The target is a DUF1499 domain-containing protein from Alphaproteobacteria.

Target sequence: MPTASGIVDEPGGARGFLPMADAGAGLDRLAALVEATPRATRLAGSVDEGRITWVVRSAVWGFPDYVTAEAGPEGLAVWSRLRYGRSDLGMNRARLEAWFARL

Starting binder sequence: ESLLEAIERDLGARLGLSKKEARIIERALLALGGEEEARKALRLIKRVMEVAKEKKIPDYGPKDQMIDAMREDPKEFVRQAKKRLKELEQ

Modelled complex:
């Protein structure tokens, strides 16, 4: 039974899941999208390890958001959240929506 | 003019700071190395806000992020602000 896709809000962030048969290939494609995003830098991980974490910094102050993606047997899980503060005004959800639309 | 008064003047209305929040910023800035370094950092913060406004760059939810970042690591906050200012002025 495939796991349902979706994005769920949480305080200061969002979590998403995208079902797919080859989540490793999906992680590779996601990495290309994230790393093309302004002010994004890979911090740790690799496609071979099945998990990657990036930082994406805000335009004015450079505030970090962390993005972690993990390839599992049923799909690709992604978690995007603020390092500081409580409200991202929907930015992390919007980010995941934009990336998922291009996967 | 005291440091707290300068913080309230330069940041208070723009960020909607309470007195408590201004005191948190004051303490964080003083941790940079005393009053002279704190006032340098305040001028940097003011300059970043001015350039961002001039260039019409959106600034989403800055108060709670700034207070948290400054409380936890004021030196890193200043380092990022300097980096951002250079990039914004290009």
């Amino acid at each position: 039974m495939p796991t349902a896709s979706g994005i769920v809000d949480e305080p200061g962030g969002a979590r998403g899941f995208l079902p797919m048969a080859d989540a490793g290939a999906g992680l590779d494609r996601l990495a290309a999208l994230v790393e093309a995003t302004p002010r994004a830098t890979r911090l740790a991980g690799s496609v071979d390890e099945g998990r990657i974490t990036w930082v994406v910094r805000s335009a004015v102050w450079g505030f970090p958001d962390y993005v972690t993606a993990e390839a599992g047997p049923e799909g690709l899980a992604v978690w995007s959240r603020l390092r500081y503060g409580r409200s991202d005004l929907g930015m992390n959800r919007a980010r995941l929506e934009a990336w998922f639309a291009r996967l | 003019e005291s440091l707290l008064e300068a913080i309230e003047r330069d940041l208070g209305a723009r960020l909607g700071l309470s007195k408590k929040e201004a005191r948190i910023i004051e303490r964080a800035l003083l941790a940079l190395g005393g009053e002279e370094e704190a006032r340098k950092a305040l001028r940097l913060i003011k300059r970043v806000m001015e350039v961002a406004k001039e260039k019409k760059i959106p600034d989403y939810g800055p108060k709670d992020q700034m207070i948290d970042a400054m409380r936890e690591d004021p030196k890193e906050f200043v380092r990022q602000a300097k980096k951002r200012l250079k990039e914004l002025e290009q």

All structures and binding outcomes here are computed, and none has been measured.

## Round 1

Two substitutions go into the binder's helix 4, glutamine 65 to histidine and alanine 69 to glycine, and the variant is predicted to bind far more weakly than the starting design. His65 keeps the glutamine's contacts with target Phe63 and Tyr84, adds Leu82 and Gly85, and hydrogen-bonds to the target's Ser87 backbone. Gly69 loses Phe63 and only grazes Tyr84. Glycine may leave a gap and loosen the helix, but the two effects cannot be separated. The start remains the incumbent.

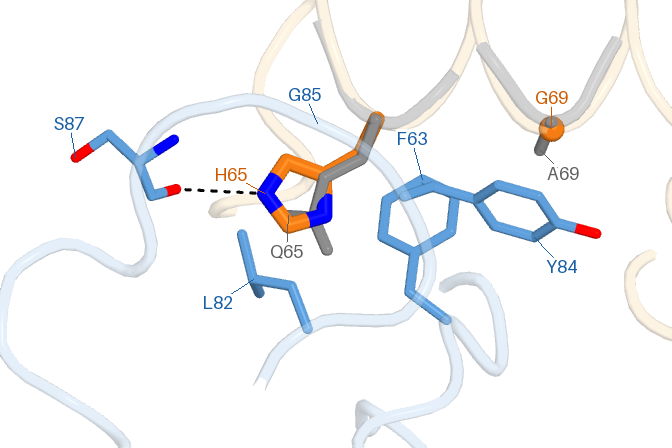
Glutamine 65 to histidine and alanine 69 to glycine near target Phe63, Tyr84 and Ser87, with old side chains gray, new ones orange and target residues blue. Throughout, dashed lines are the polar contacts of just the one model drawn; a bond that most other predictions lack is treated as absent in the text.

## Round 2

In helix 3, isoleucine 45 goes to glutamine and valine 48 to threonine. Predicted affinity is higher. Both positions still touch target Trp61, although Thr48 gives up the valine's contact with target Val60. Elsewhere, binder Asp59 loses Val60, while binder Asp64 gains a hydrogen bond to the target's Ser87 backbone. Polar side chains may suit a partly exposed edge of the tryptophan, but neither substitution can be credited alone. Both are carried forward in the new incumbent.

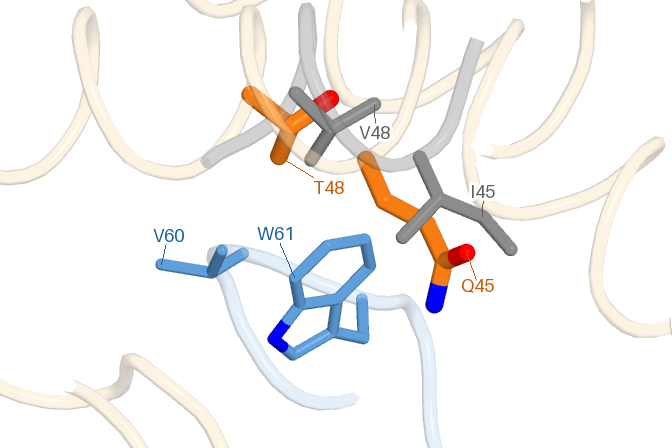
Isoleucine 45 to glutamine and valine 48 to threonine, beside target Val60 and Trp61.

## Round 3

Changing glutamate 72 to phenylalanine in helix 4 lowers predicted affinity sharply. The glutamate forms a salt bridge with target Arg83 and rests against target Tyr84. With phenylalanine, the binder cannot be placed reliably on the target. An aromatic ring offers no charge to pair with the arginine, which probably matters here. Glu72 stays.

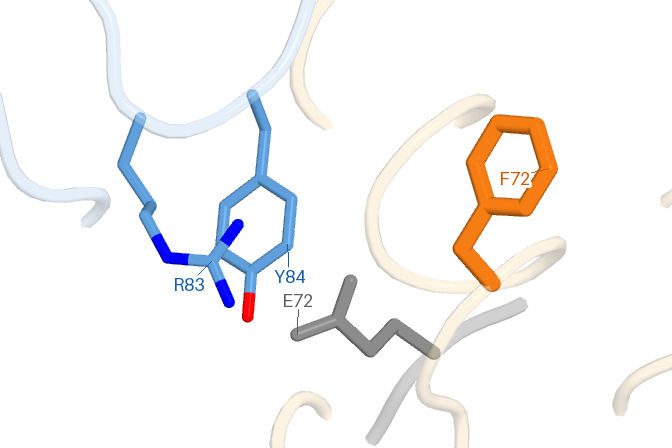
Glutamate 72 to phenylalanine, with target Arg83 and Tyr84.

## Round 4

Glutamate 76 to methionine, in helix 5, gives a binder predicted to bind more weakly. Neither side chain touches the target consistently, though binder Ala81 loses its contact with target Trp61. The effect may be indirect, and the contacts do not really explain it. The incumbent stands.

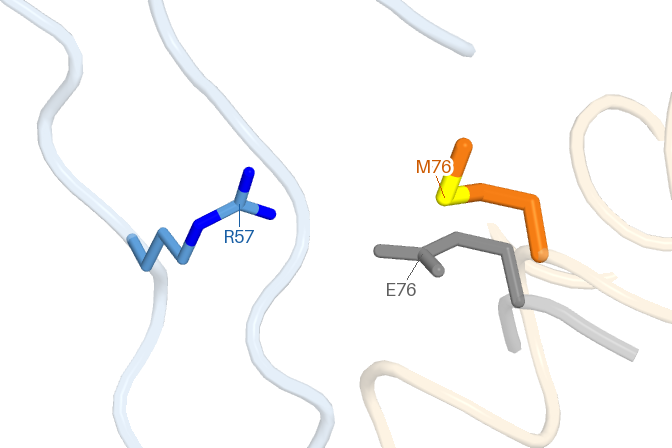
Glutamate 76 to methionine, shown with target Arg57.

## Round 5

This round pairs aspartate 64 to serine with glutamate 72 to lysine, both in helix 4. Predicted affinity is far lower. In the incumbent, Asp64 touches target Gly85 and hydrogen-bonds to the backbone of target Arg86 and Ser87, while Glu72 pairs with target Arg83. The variant has no dependable bound arrangement. Serine plausibly makes a poorer anchor for the loop, and lysine would put positive charge beside the arginine. Either could be responsible, and both are dropped.

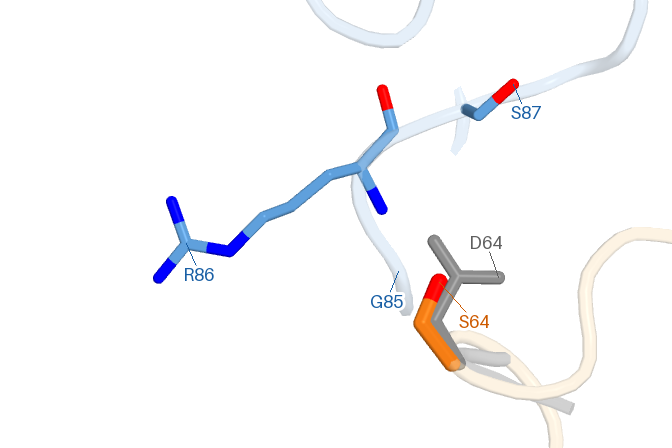
Aspartate 64 to serine near target Gly85, Arg86 and Ser87, with the variant overlaid on the earlier design's pose.

## Round 6

With alanine 69 changed to serine in helix 4, the design is predicted to bind much more weakly. Alanine touches target Phe63 and Tyr84, whereas serine keeps only Tyr84. Binder Met66 also loses Phe63, and binder Arg84 loses its hydrogen bond to the target's Ala59 backbone while moving away from the like-charged target Arg39. Together with round 1, this suggests that the aromatic patch prefers a nonpolar side chain. Serine is not kept.

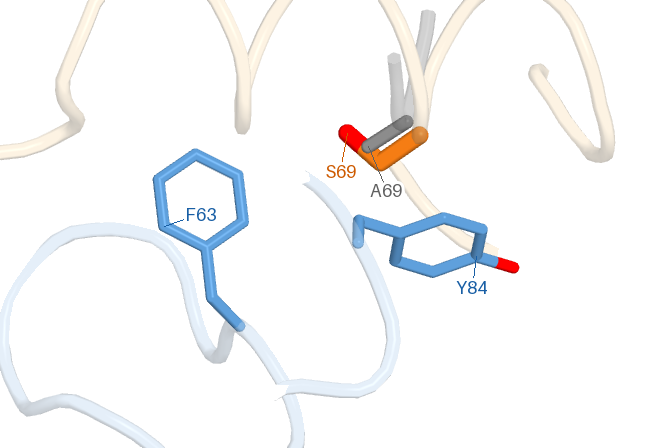
Alanine 69 to serine, next to target Phe63 and Tyr84.

## Round 7

Next in helix 4 is methionine 66 to leucine, for which predicted affinity falls steeply. Methionine spans target Trp61 and Phe63, but leucine reaches only Phe63. Binder Asp64 also loses target Gly85, and binder Gln80 loses target Arg57. Both residues are hydrophobic, so shape is the likely difference: a long, flexible chain can meet two rings where a shorter, branched one cannot. Met66 stays.

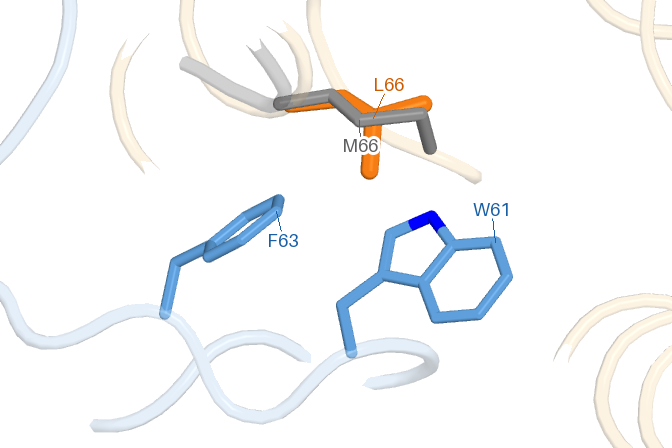
Methionine 66 to leucine, with target Trp61 and Phe63.

## Round 8

Phenylalanine 77 to tyrosine, in helix 5, is predicted to bind far more weakly. The phenylalanine lies against target Trp61 and Phe63, while tyrosine retains only Phe63. Further along the helix, binder Gln80 and Ala81 lose target Arg57 and Trp61, respectively. The added hydroxyl may be hard to accommodate in this nonpolar spot, nudging the helix away. The incumbent is unchanged.

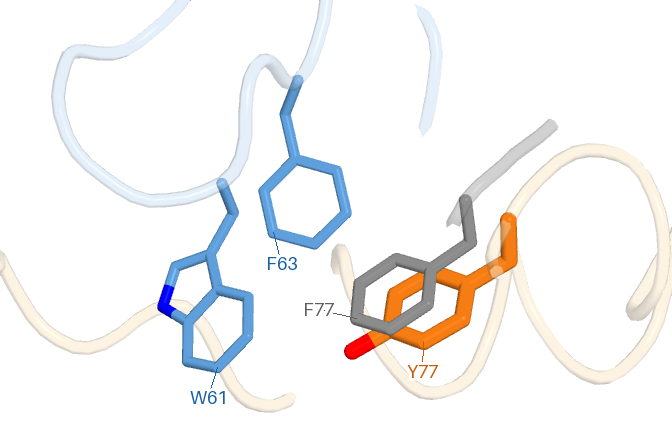
Phenylalanine 77 to tyrosine, beside target Trp61 and Phe63.

## Round 9

In the loop before helix 4, proline 62 becomes leucine, and predicted affinity is lower. Proline touches target Leu89. Leucine instead meets target Trp61 and Phe63, and binder Met66 loses Phe63. The leucine may be competing for surface that is already covered, while also removing proline's restraint on the loop. Pro62 is retained.

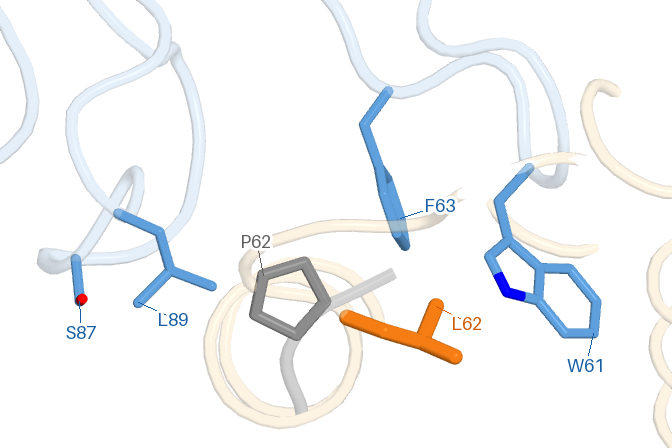
Proline 62 to leucine, among target Trp61, Phe63, Ser87 and Leu89.

## Round 10

Shortening glutamine 45 to asparagine in helix 3 yields a design predicted to bind more weakly. Both amides touch target Trp61, so the contacts leave the difference unexplained. Glutamine's extra methylene might simply fit the ring better. Gln45 stays.

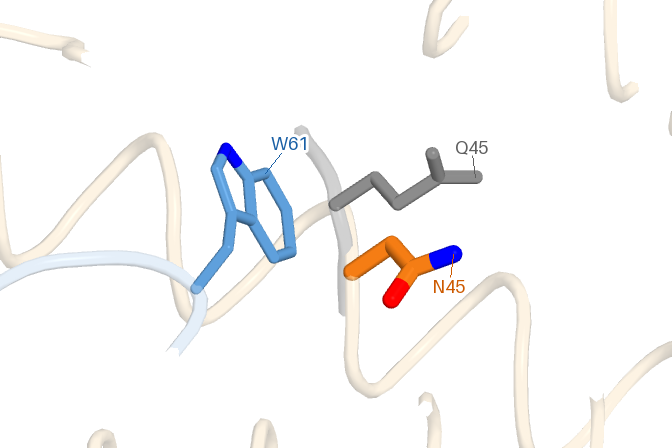
Glutamine 45 to asparagine, next to target Trp61.

## Round 11

Helix 5 takes the substitution phenylalanine 77 to lysine. Predicted affinity is much lower. Where phenylalanine nestles against target Trp61 and Phe63, the lysine variant gives no trustworthy model of the complex. As with tyrosine, a polar group seems unwelcome here, and lysine also removes the ring. Phe77 is kept.

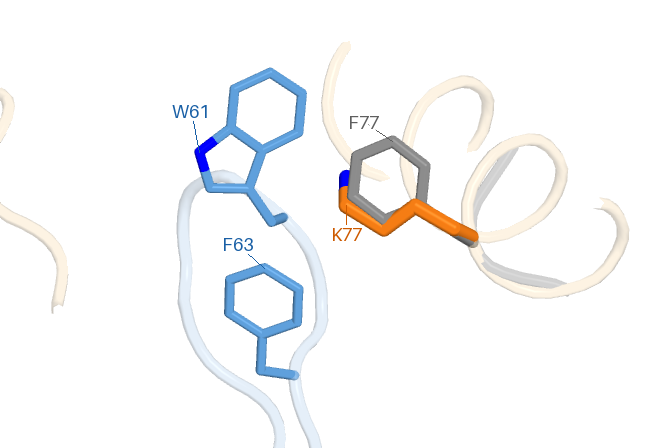
Phenylalanine 77 to lysine near target Trp61 and Phe63, with the variant overlaid on the earlier design's pose.

## Round 12

With alanine 69 changed to phenylalanine in helix 4, the design is predicted to bind more tightly. The ring keeps alanine's contacts with target Phe63 and Tyr84 and extends to target Pro64, although binder Phe77 no longer touches Phe63. The patch apparently has room for more nonpolar surface than alanine supplies, which fits the poorer showing of the serine and glycine variants. Phe69 joins Gln45 and Thr48 in the new incumbent.

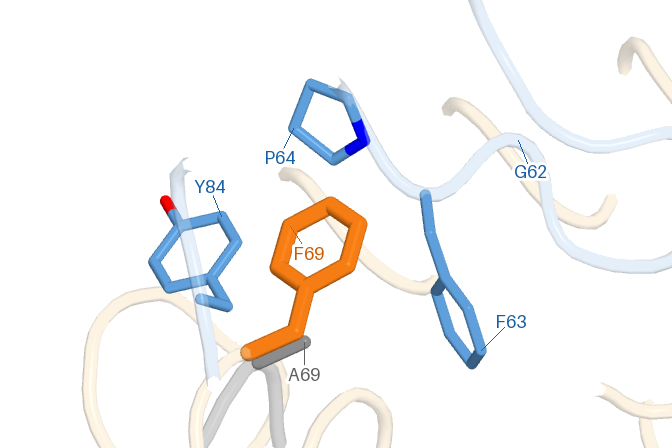
Alanine 69 to phenylalanine, with target Gly62, Phe63, Pro64 and Tyr84.

## Round 13

Aspartate 68 to leucine, also in helix 4, brings a large drop in predicted affinity. The aspartate sits against target Tyr84 and Gly85 and hydrogen-bonds to the Gly85 backbone. With leucine, the binder's placement becomes uncertain. Its side chain cannot make that bond, which suggests that this loop needs a polar partner. Asp68 stays.

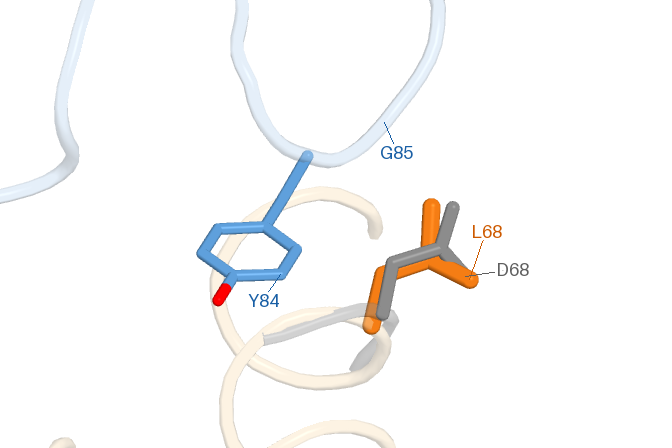
Aspartate 68 to leucine near target Tyr84 and Gly85, with the variant overlaid on the earlier design's pose.

## Round 14

The loop substitution proline 62 to leucine returns, now alongside Phe69, and is again predicted to bind more weakly. Leucine trades proline's contacts with target Ser87 and Leu89 for Trp61 and Phe63. Binder Ile57 gains target Val60, and binder Glu76 forms a salt bridge with target Arg57. However, binder Tyr60 loses its backbone hydrogen bond to Trp61, and binder Asp64 loses a hydrogen bond and packing with Ser87. Proline probably holds the loop in a shape that serves its neighbors, and it remains.

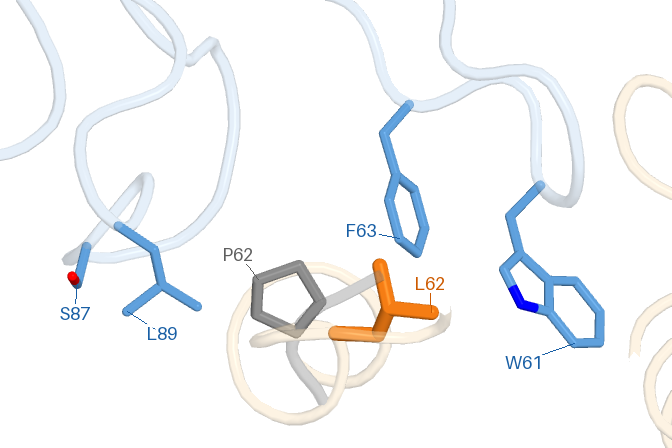
Proline 62 to leucine, shown with target Trp61, Phe63, Ser87 and Leu89.

## Round 15

Alanine 52 to leucine in helix 3 comes with phenylalanine 77 to methionine in helix 5. The pair is predicted to bind far more weakly. In the incumbent, Ala52 touches target Val60 and Phe77 touches target Trp61, but the variant yields no convincing complex. Leucine may crowd the valine, or methionine may be a poor stand-in for the ring. Their contributions are unresolved, and neither is adopted.

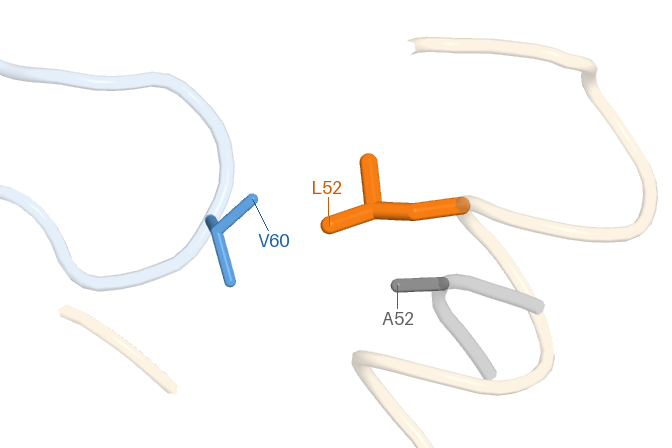
Alanine 52 to leucine, beside target Val60.

## Round 16

Predicted affinity for aspartate 59 to valine, in the loop before helix 4, is lower. Aspartate only brushes target Val60, whereas valine makes firm contact, and binder Tyr60 picks up target Met91. Yet Tyr60 loses its backbone hydrogen bond to target Trp61, binder Pro62 loses target Leu89, and binder Asp64 loses a hydrogen bond to target Ser87. The new hydrophobic contacts seem to come at the expense of the loop's fit. Asp59 stays.

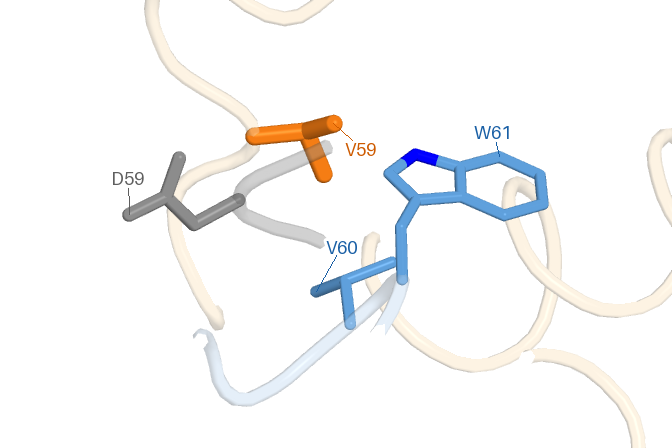
Aspartate 59 to valine, with target Val60 and Trp61.

## The resulting design

The best design overall is the round 12 incumbent, carrying isoleucine 45 to glutamine, valine 48 to threonine and alanine 69 to phenylalanine. It has a confidently modelled interface and is predicted to bind far more tightly than the start.

Final binder sequence: ESLLEAIERDLGARLGLSKKEARIIERALLALGGEEEARKALRLQKRTMEVAKEKKIPDYGPKDQMIDFMREDPKEFVRQAKKRLKELEQ

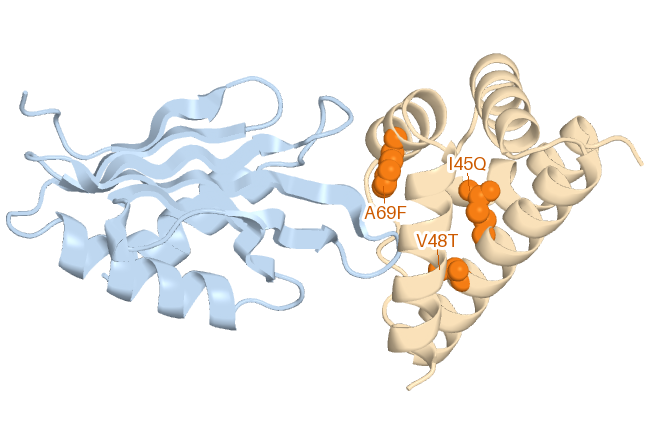
The whole final complex, with the target pale blue, the binder pale orange and side chains that differ from the start as orange spheres.

## What this target wants

The predictions favor close, shape-matched packing around target Trp61, Phe63 and Tyr84. On the binder, that means a flexible methionine at 66, phenylalanine at 77 and a large nonpolar ring at 69. Binder Met49 and Ala81 also flank Trp61, though neither is varied. Beside that tryptophan, Gln45 and Thr48 are favored as a pair over isoleucine and valine.

Along the target's loop from Arg83 to Ser87, the predictions favor acidic partners: binder Glu72 for the salt bridge, Asp68 for a backbone hydrogen bond, and probably Asp64, which is only changed in a pair. Binder Pro62 and Asp59 appear to preserve the fit of their own loop.

The models argue against polar groups at binder positions 69 and 77, leucine at 66, and hydrophobic replacements at 68 and 72. Extra hydrophobic contact from 59 or 62 is also disfavored, apparently because it disturbs contacts their neighbors already make.